# Side-chain swaps in a nanobody against a TrfB repressor protein

The target was the TrfB transcriptional repressor protein domain-containing protein of Xenorhabdus vietnamensis.

Target sequence, possibly a single domain: MKMAQKRQITQDEWERILPAIKARFSDSTTEIGYSVFVKGERQIDVAAQMGVTKQNVGLASKAIWTF

Starting nanobody, numbered sequentially like the target: DVQLVESGGGLVQAGGSLRLSCAASGFTISNHLMYWGRQAPGKGREWVSGIYSRSGATAYASSVKGRFTISRDNAKNTLYLQMNNLKPEDTALYYCVKHQDSGDPNSTYKDGFDYWGQGTQVTVSS

Every structure and binding outcome here comes from computation rather than experiment.

## 1. Y35M

Y35M, in CDR1, was predicted to render the binder far less potent than the starting design, the first incumbent. The tyrosine had both packed against the target's K22 and hydrogen-bonded to it. Methionine kept only the packing, which suggested that this lysine needed a polar partner.

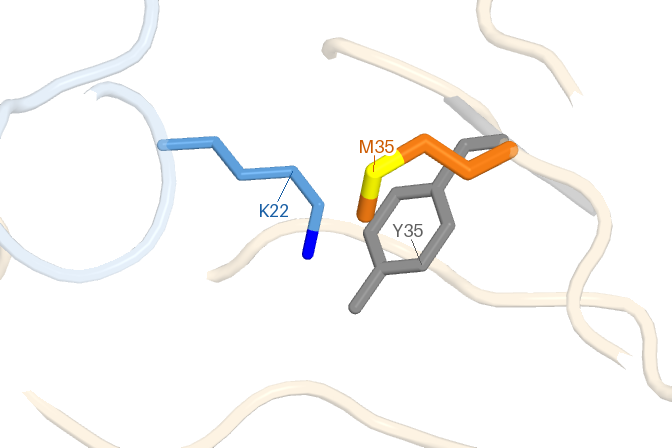
Y35M beside the target's K22, with the old side chain in gray, the new one in orange and target residues in blue. Each close-up shows one of several predicted models, with close polar atoms joined by dashes; the description keeps to bonds found in a majority of the models.

## 2. T108Y

T108Y, applied to CDR3, yielded a much looser binder in the model. Threonine had rested on the target's loop residue F25 while its backbone bonded to S26 and T29. Tyrosine reached the target's L59 and A60 but gave up F25 and part of the bonding to S26, and the binder's P105 lost its bond to the target's S28. The ring probably unsettled a closely fitted loop.

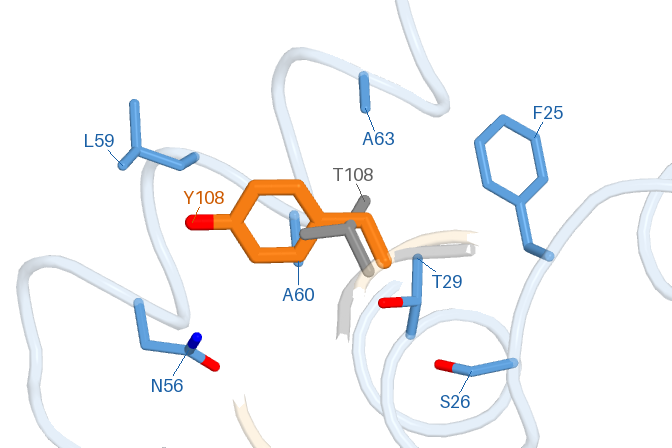
T108Y with the target's F25, S26, T29, L59 and A60.

## 3. H99Y

The predicted change in binding for H99Y, in CDR3, was a large decrease. Histidine had bridged the target's K22 backbone and D27 with hydrogen bonds. Tyrosine bonded to the backbones of K22 and F25 but not to D27, and the binder's L33 also lost contact with D27. The longer ring seemed a poor fit beside this aspartate.

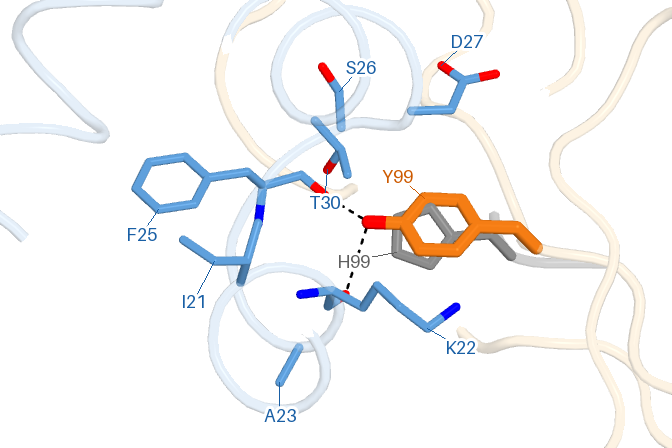
H99Y among the target's K22, F25, S26 and D27.

## 4. K110S

As a result of K110S, in CDR3, predicted affinity fell sharply. Lysine had lain against the target's F25 and made a backbone-to-backbone hydrogen bond with R24. The variant could not be docked with confidence, so its contacts were unknown, although serine was presumably too short to cover the aromatic ring.

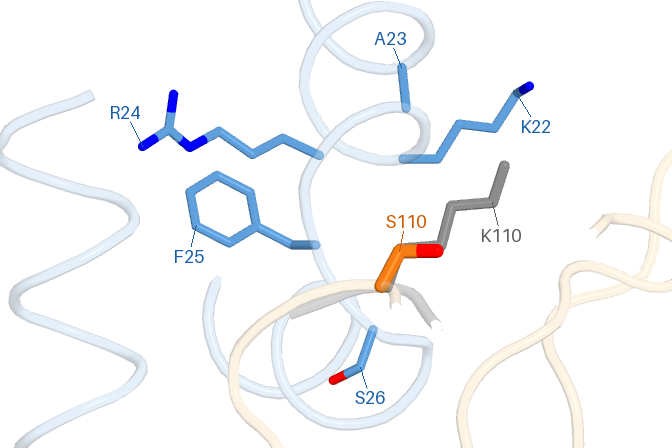
K110S near the target's R24 and F25.

## 5. H99N

In the H99N variant, the binder's modelled hold on the target was stronger. Asparagine kept the hydrogen bonds to the target's K22 backbone and D27 while shedding histidine's packing against S26 and D27. Elsewhere, the binder's R54 gained a bond to the target's Q49 backbone, and its T108 left F25. The compact amide apparently made the same bridge with less crowding. This variant became the incumbent.

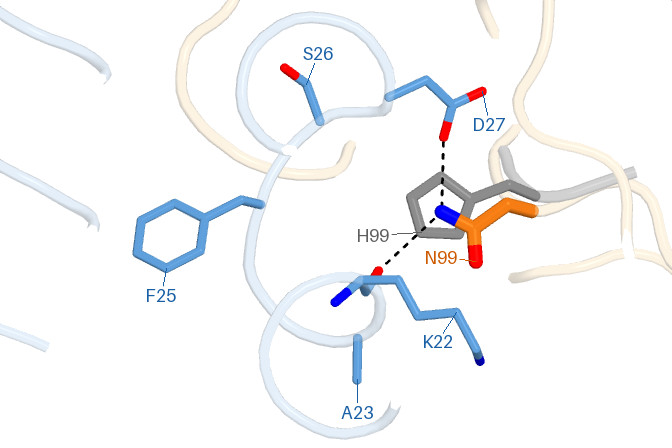
H99N with the target's K22, S26 and D27.

## 6. T108F

The modelled interface after T108F was plausibly far less stable than the incumbent's. Like tyrosine, phenylalanine reached the target's L59 and A60 and lost part of threonine's bonding to S26. The binder's N99 also let go of the target's K22. Since rings with and without a hydroxyl both fared badly, bulk was the likely cause.

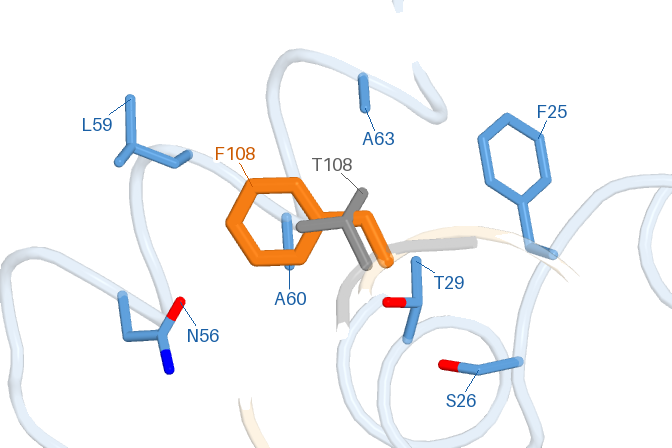
T108F with the target's S26, T29, L59 and A60.

## 7. Y109P

Y109P, in CDR3, was expected to leave the binder much less potent. Tyrosine had packed against the target's R24 and F25, and no reliable complex emerged with proline. Besides removing the aromatic surface, proline restricts the backbone, and it may have bent a stretch whose neighbours on both sides bonded to the target's main chain.

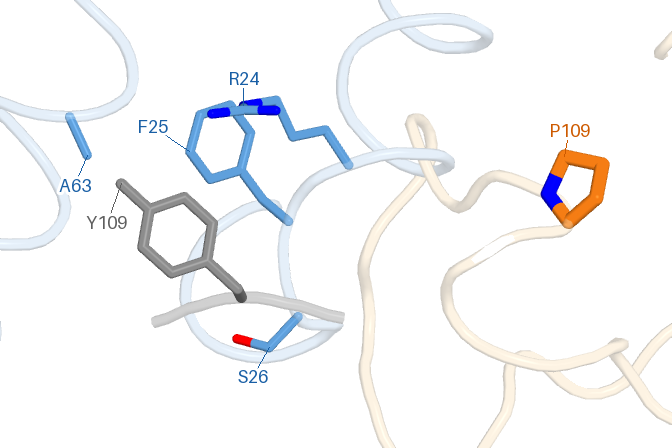
Y109P laid onto the earlier design's pose, near the target's R24 and F25.

## 8. S107N

Applied to the incumbent's CDR3, S107N gave a far looser predicted binder. Asparagine preserved serine's backbone hydrogen bonds to the target's S26 and T29, so the local contacts did not explain the result. Farther along the loop, however, N99 lost the target's K22 and Q100 lost its bond to the target's D27 backbone, hinting that the larger residue had shifted CDR3.

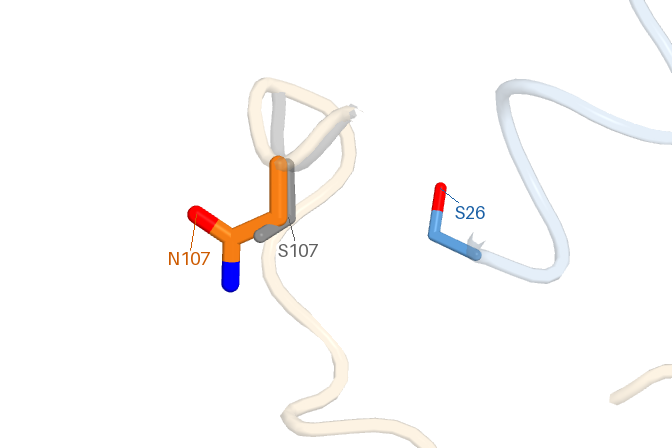
S107N beside the target's S26.

## 9. L33F

For L33F, in CDR1, the computed effect on binding was a steep decrease. Leucine had packed against the target's D27 and T30. Phenylalanine kept D27, including a backbone hydrogen bond, but exchanged T30 for L18 and K22, while the binder's Q100 lost contact with the target's S26. Leucine's branched shape probably suited the space better than a flat ring.

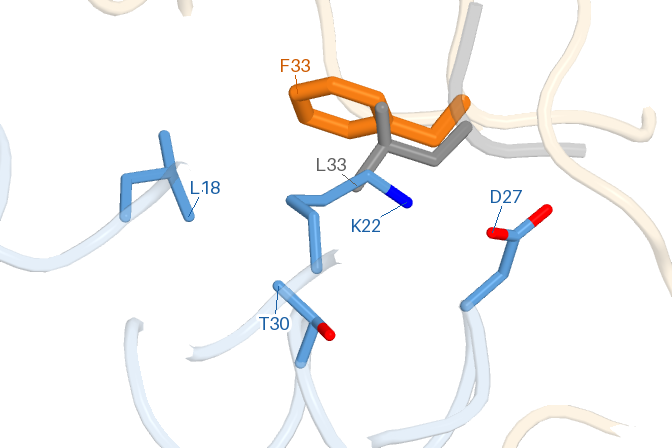
L33F among the target's L18, K22, D27 and T30.

## 10. N99W

With N99W, expected affinity dropped greatly, and the binder had no trustworthy placement on the target. Asparagine had fitted between the target's K22 and D27, bonding to both. Taken with the tyrosine variant, the result suggested that this site had no room for a large ring.

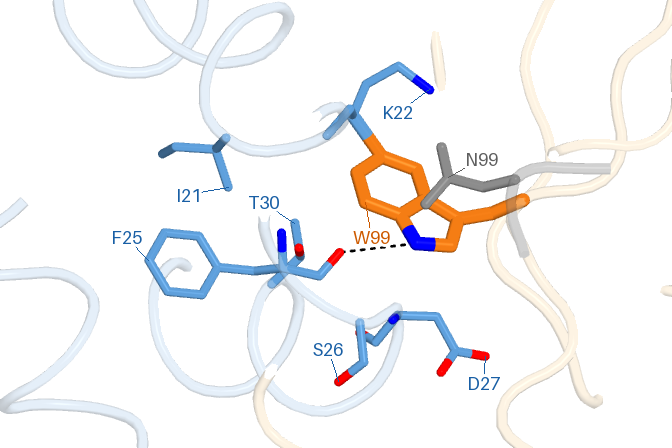
N99W among the target's K22, F25, S26 and D27.

## 11. S53R

In the S53R variant, altered in CDR2, the predicted grip on the target was much weaker. Serine had bonded to the target's E31 through both backbone and side chain. Arginine might seem a natural partner for glutamate, yet it only grazed E31, D27, S28 and M50, and the binder's N99 lost the target's K22. Opposite charge apparently could not make up for a poor fit.

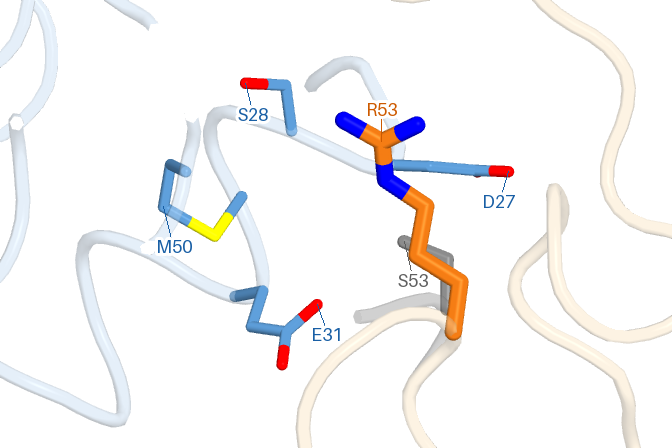
S53R near the target's D27, S28, E31 and M50.

## 12. K110M

After K110M, the computed interface was plausibly much less stable. The incumbent's lysine had packed against the target's A23 and F25 and bonded to the R24 backbone, whereas the methionine variant gave no dependable binding geometry. Methionine offers a similarly long, flexible chain, so length alone seemed insufficient. Lysine's charge may have mattered, although no salt bridge was present to explain why.

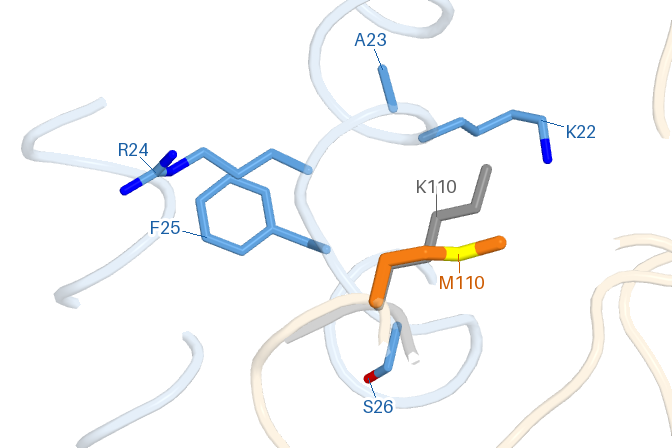
K110M near the target's A23, R24 and F25.

## 13. R54K

R54K, in CDR2, was predicted to make the binder more potent than the incumbent. Arginine had packed against the target's Q49 and M50 and bonded to the Q49 backbone. Lysine left Q49 and lay against E31 and M50, keeping the backbone bond to E31. The binder's T58 gained a bond to the target's Q11 and its T108 regained F25, although its S53 lost the side-chain bond to E31.

The slimmer positive side chain may have sat more comfortably beside the glutamate, but these scattered changes did not single out a cause. The variant, carrying H99N and R54K, became the incumbent.

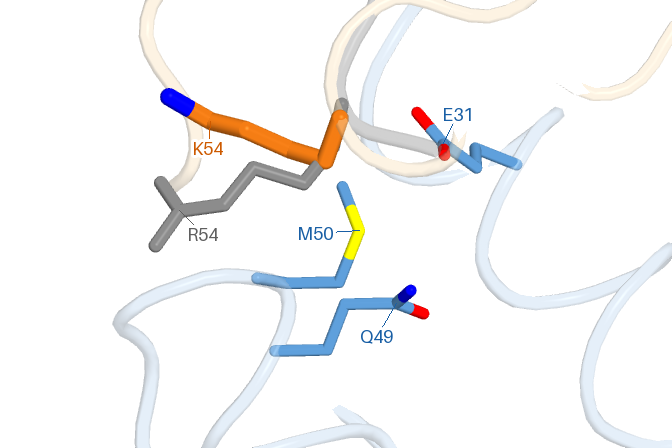
R54K with the target's E31, Q49 and M50.

## 14. Y35L

Y35L produced a much looser binder in the calculation. Like methionine, leucine touched the target's K22 without hydrogen-bonding to it. The binder's L33 picked up contact with K22, while its framework residue W47 lost it. Both nonpolar replacements thus pointed to a need for tyrosine's hydroxyl, though its ring may also have contributed.

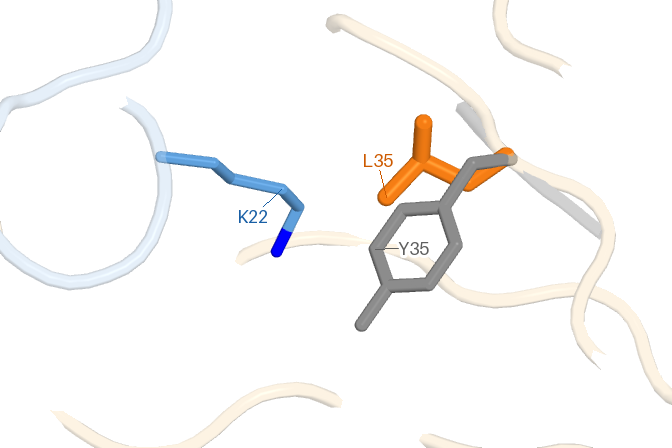
Y35L beside the target's K22.

## 15. S107Y

The modelled change in binding with S107Y was a large decrease. As with asparagine, the backbone bonds to the target's S26 and T29 survived, but the binder's N99 lost K22 and its Q100 lost the bond to the D27 backbone. The repeated pattern suggested that a small residue at position 107 helped keep the rest of CDR3 seated.

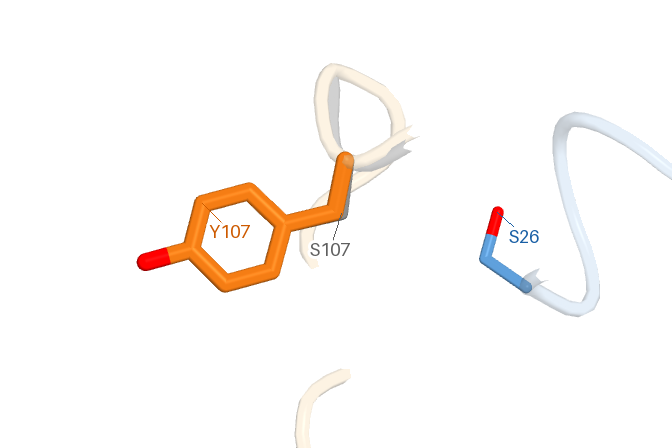
S107Y beside the target's S26.

## 16. N99T

Following N99T, computed affinity decreased steeply. Threonine still hydrogen-bonded to the target's D27 but no longer touched K22, and the neighbouring Q100 lost its contacts with the target's S26 and D27. Being small and polar was apparently not enough: position 99 also needed the reach to bridge K22 and D27.

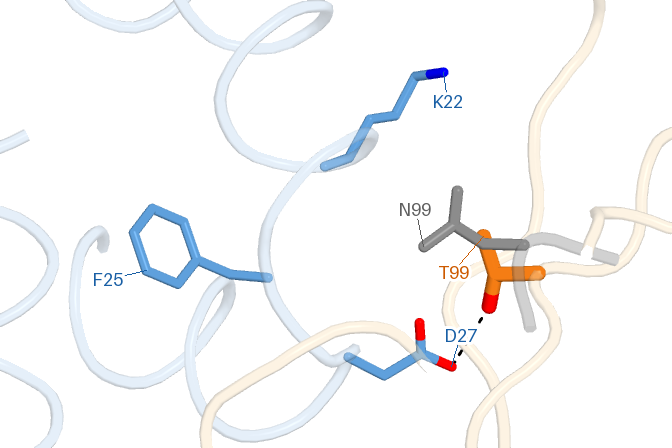
N99T with the target's K22, F25 and D27.

## 17. S53D

In the S53D variant, the expected hold on the target was far weaker, and no credible complex was found. The incumbent's serine had bonded through its backbone to the target's E31. Aspartate would place a negative charge near both E31 and D27, probably causing repulsion. With arginine also disfavoured, a small neutral residue seemed best suited here.

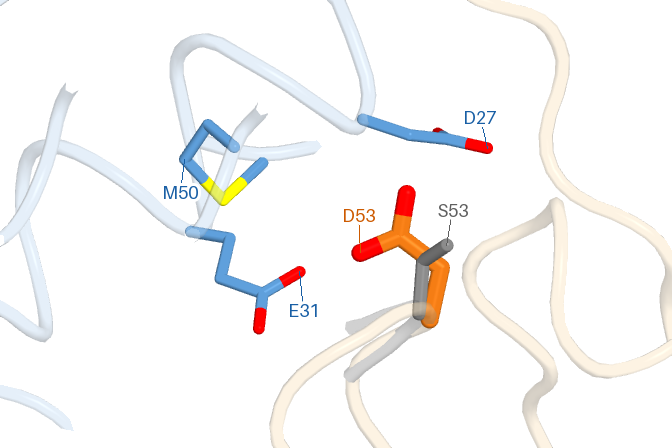
S53D laid onto the earlier design's pose, near the target's D27, E31 and M50.

## 18. Q100E

The predicted interface after Q100E, in CDR3, was plausibly about as stable as before. Glutamate, similar in shape to glutamine, kept the packing against the target's S26 and D27 and the bond to the D27 backbone. It also brought a like charge close to D27, and the binder's T58 lost its bond to the target's Q11, but neither carried an evident cost. Shape seemed to matter more than charge here. The incumbent kept Q100.

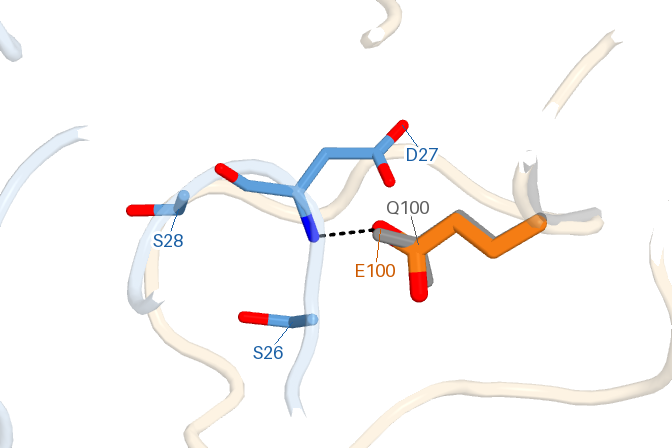
Q100E with the target's S26, D27 and S28.

## 19. Y52G

Y52G, in CDR2, was predicted to render the binder far less potent. Tyrosine had hydrogen-bonded to the target's W14 and packed against E31 and Y34, all helical residues. With glycine, the binder's position became uncertain. Removing the side chain probably left a cavity and made CDR2 more flexible.

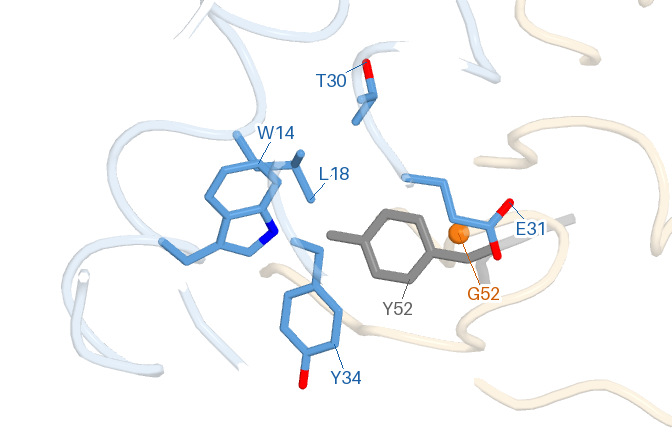
Y52G among the target's W14, E31 and Y34.

## The final design

The best design carried H99N and R54K. It was predicted to bind far better than the starting nanobody, with a confidently modelled interface.

Final sequence: DVQLVESGGGLVQAGGSLRLSCAASGFTISNHLMYWGRQAPGKGREWVSGIYSKSGATAYASSVKGRFTISRDNAKNTLYLQMNNLKPEDTALYYCVKNQDSGDPNSTYKDGFDYWGQGTQVTVSS

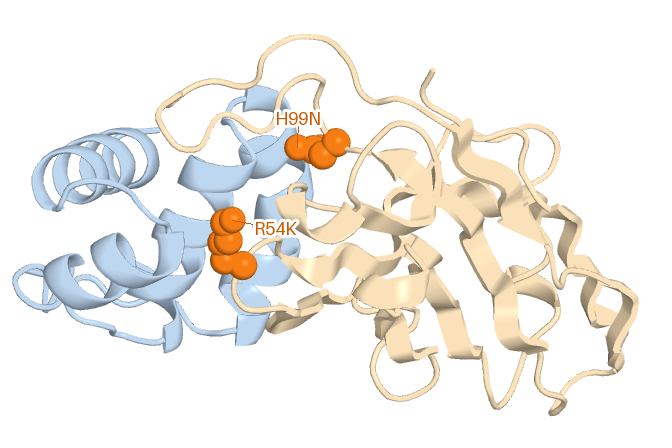
The final complex, with the target in pale blue, the binder in pale orange and the swapped side chains N99 and K54 as orange spheres.

## What this target wants from a binder

Around the target's K22 and D27, the predictions favoured precise polar contacts: tyrosine at binder position 35 to bond with K22, and asparagine at 99 to bridge the K22 backbone and D27. Leucine was preferred to phenylalanine at 33, while position 100 accepted glutamine or glutamate.

Along the target's R24 to T29, they favoured a CDR3 held by backbone hydrogen bonds, with small residues at 107 and 108 and with Y109 and K110 against F25. Around the target's E31, they favoured tyrosine at binder position 52, serine at 53 and lysine over arginine at 54. The framework also contributed, with W47 on the target's L18, P19 and K22 and with K65 forming salt bridges to D12 and E15, but neither was varied.

The predictions argued against large rings at 33, 99, 107 and 108, nonpolar replacements at 35, either charge at 53, and giving up Y52, Y109 or K110. Throughout, they favoured side chains that fitted the available space and preserved the hydrogen-bond network over bulkier ones that reached new target surface.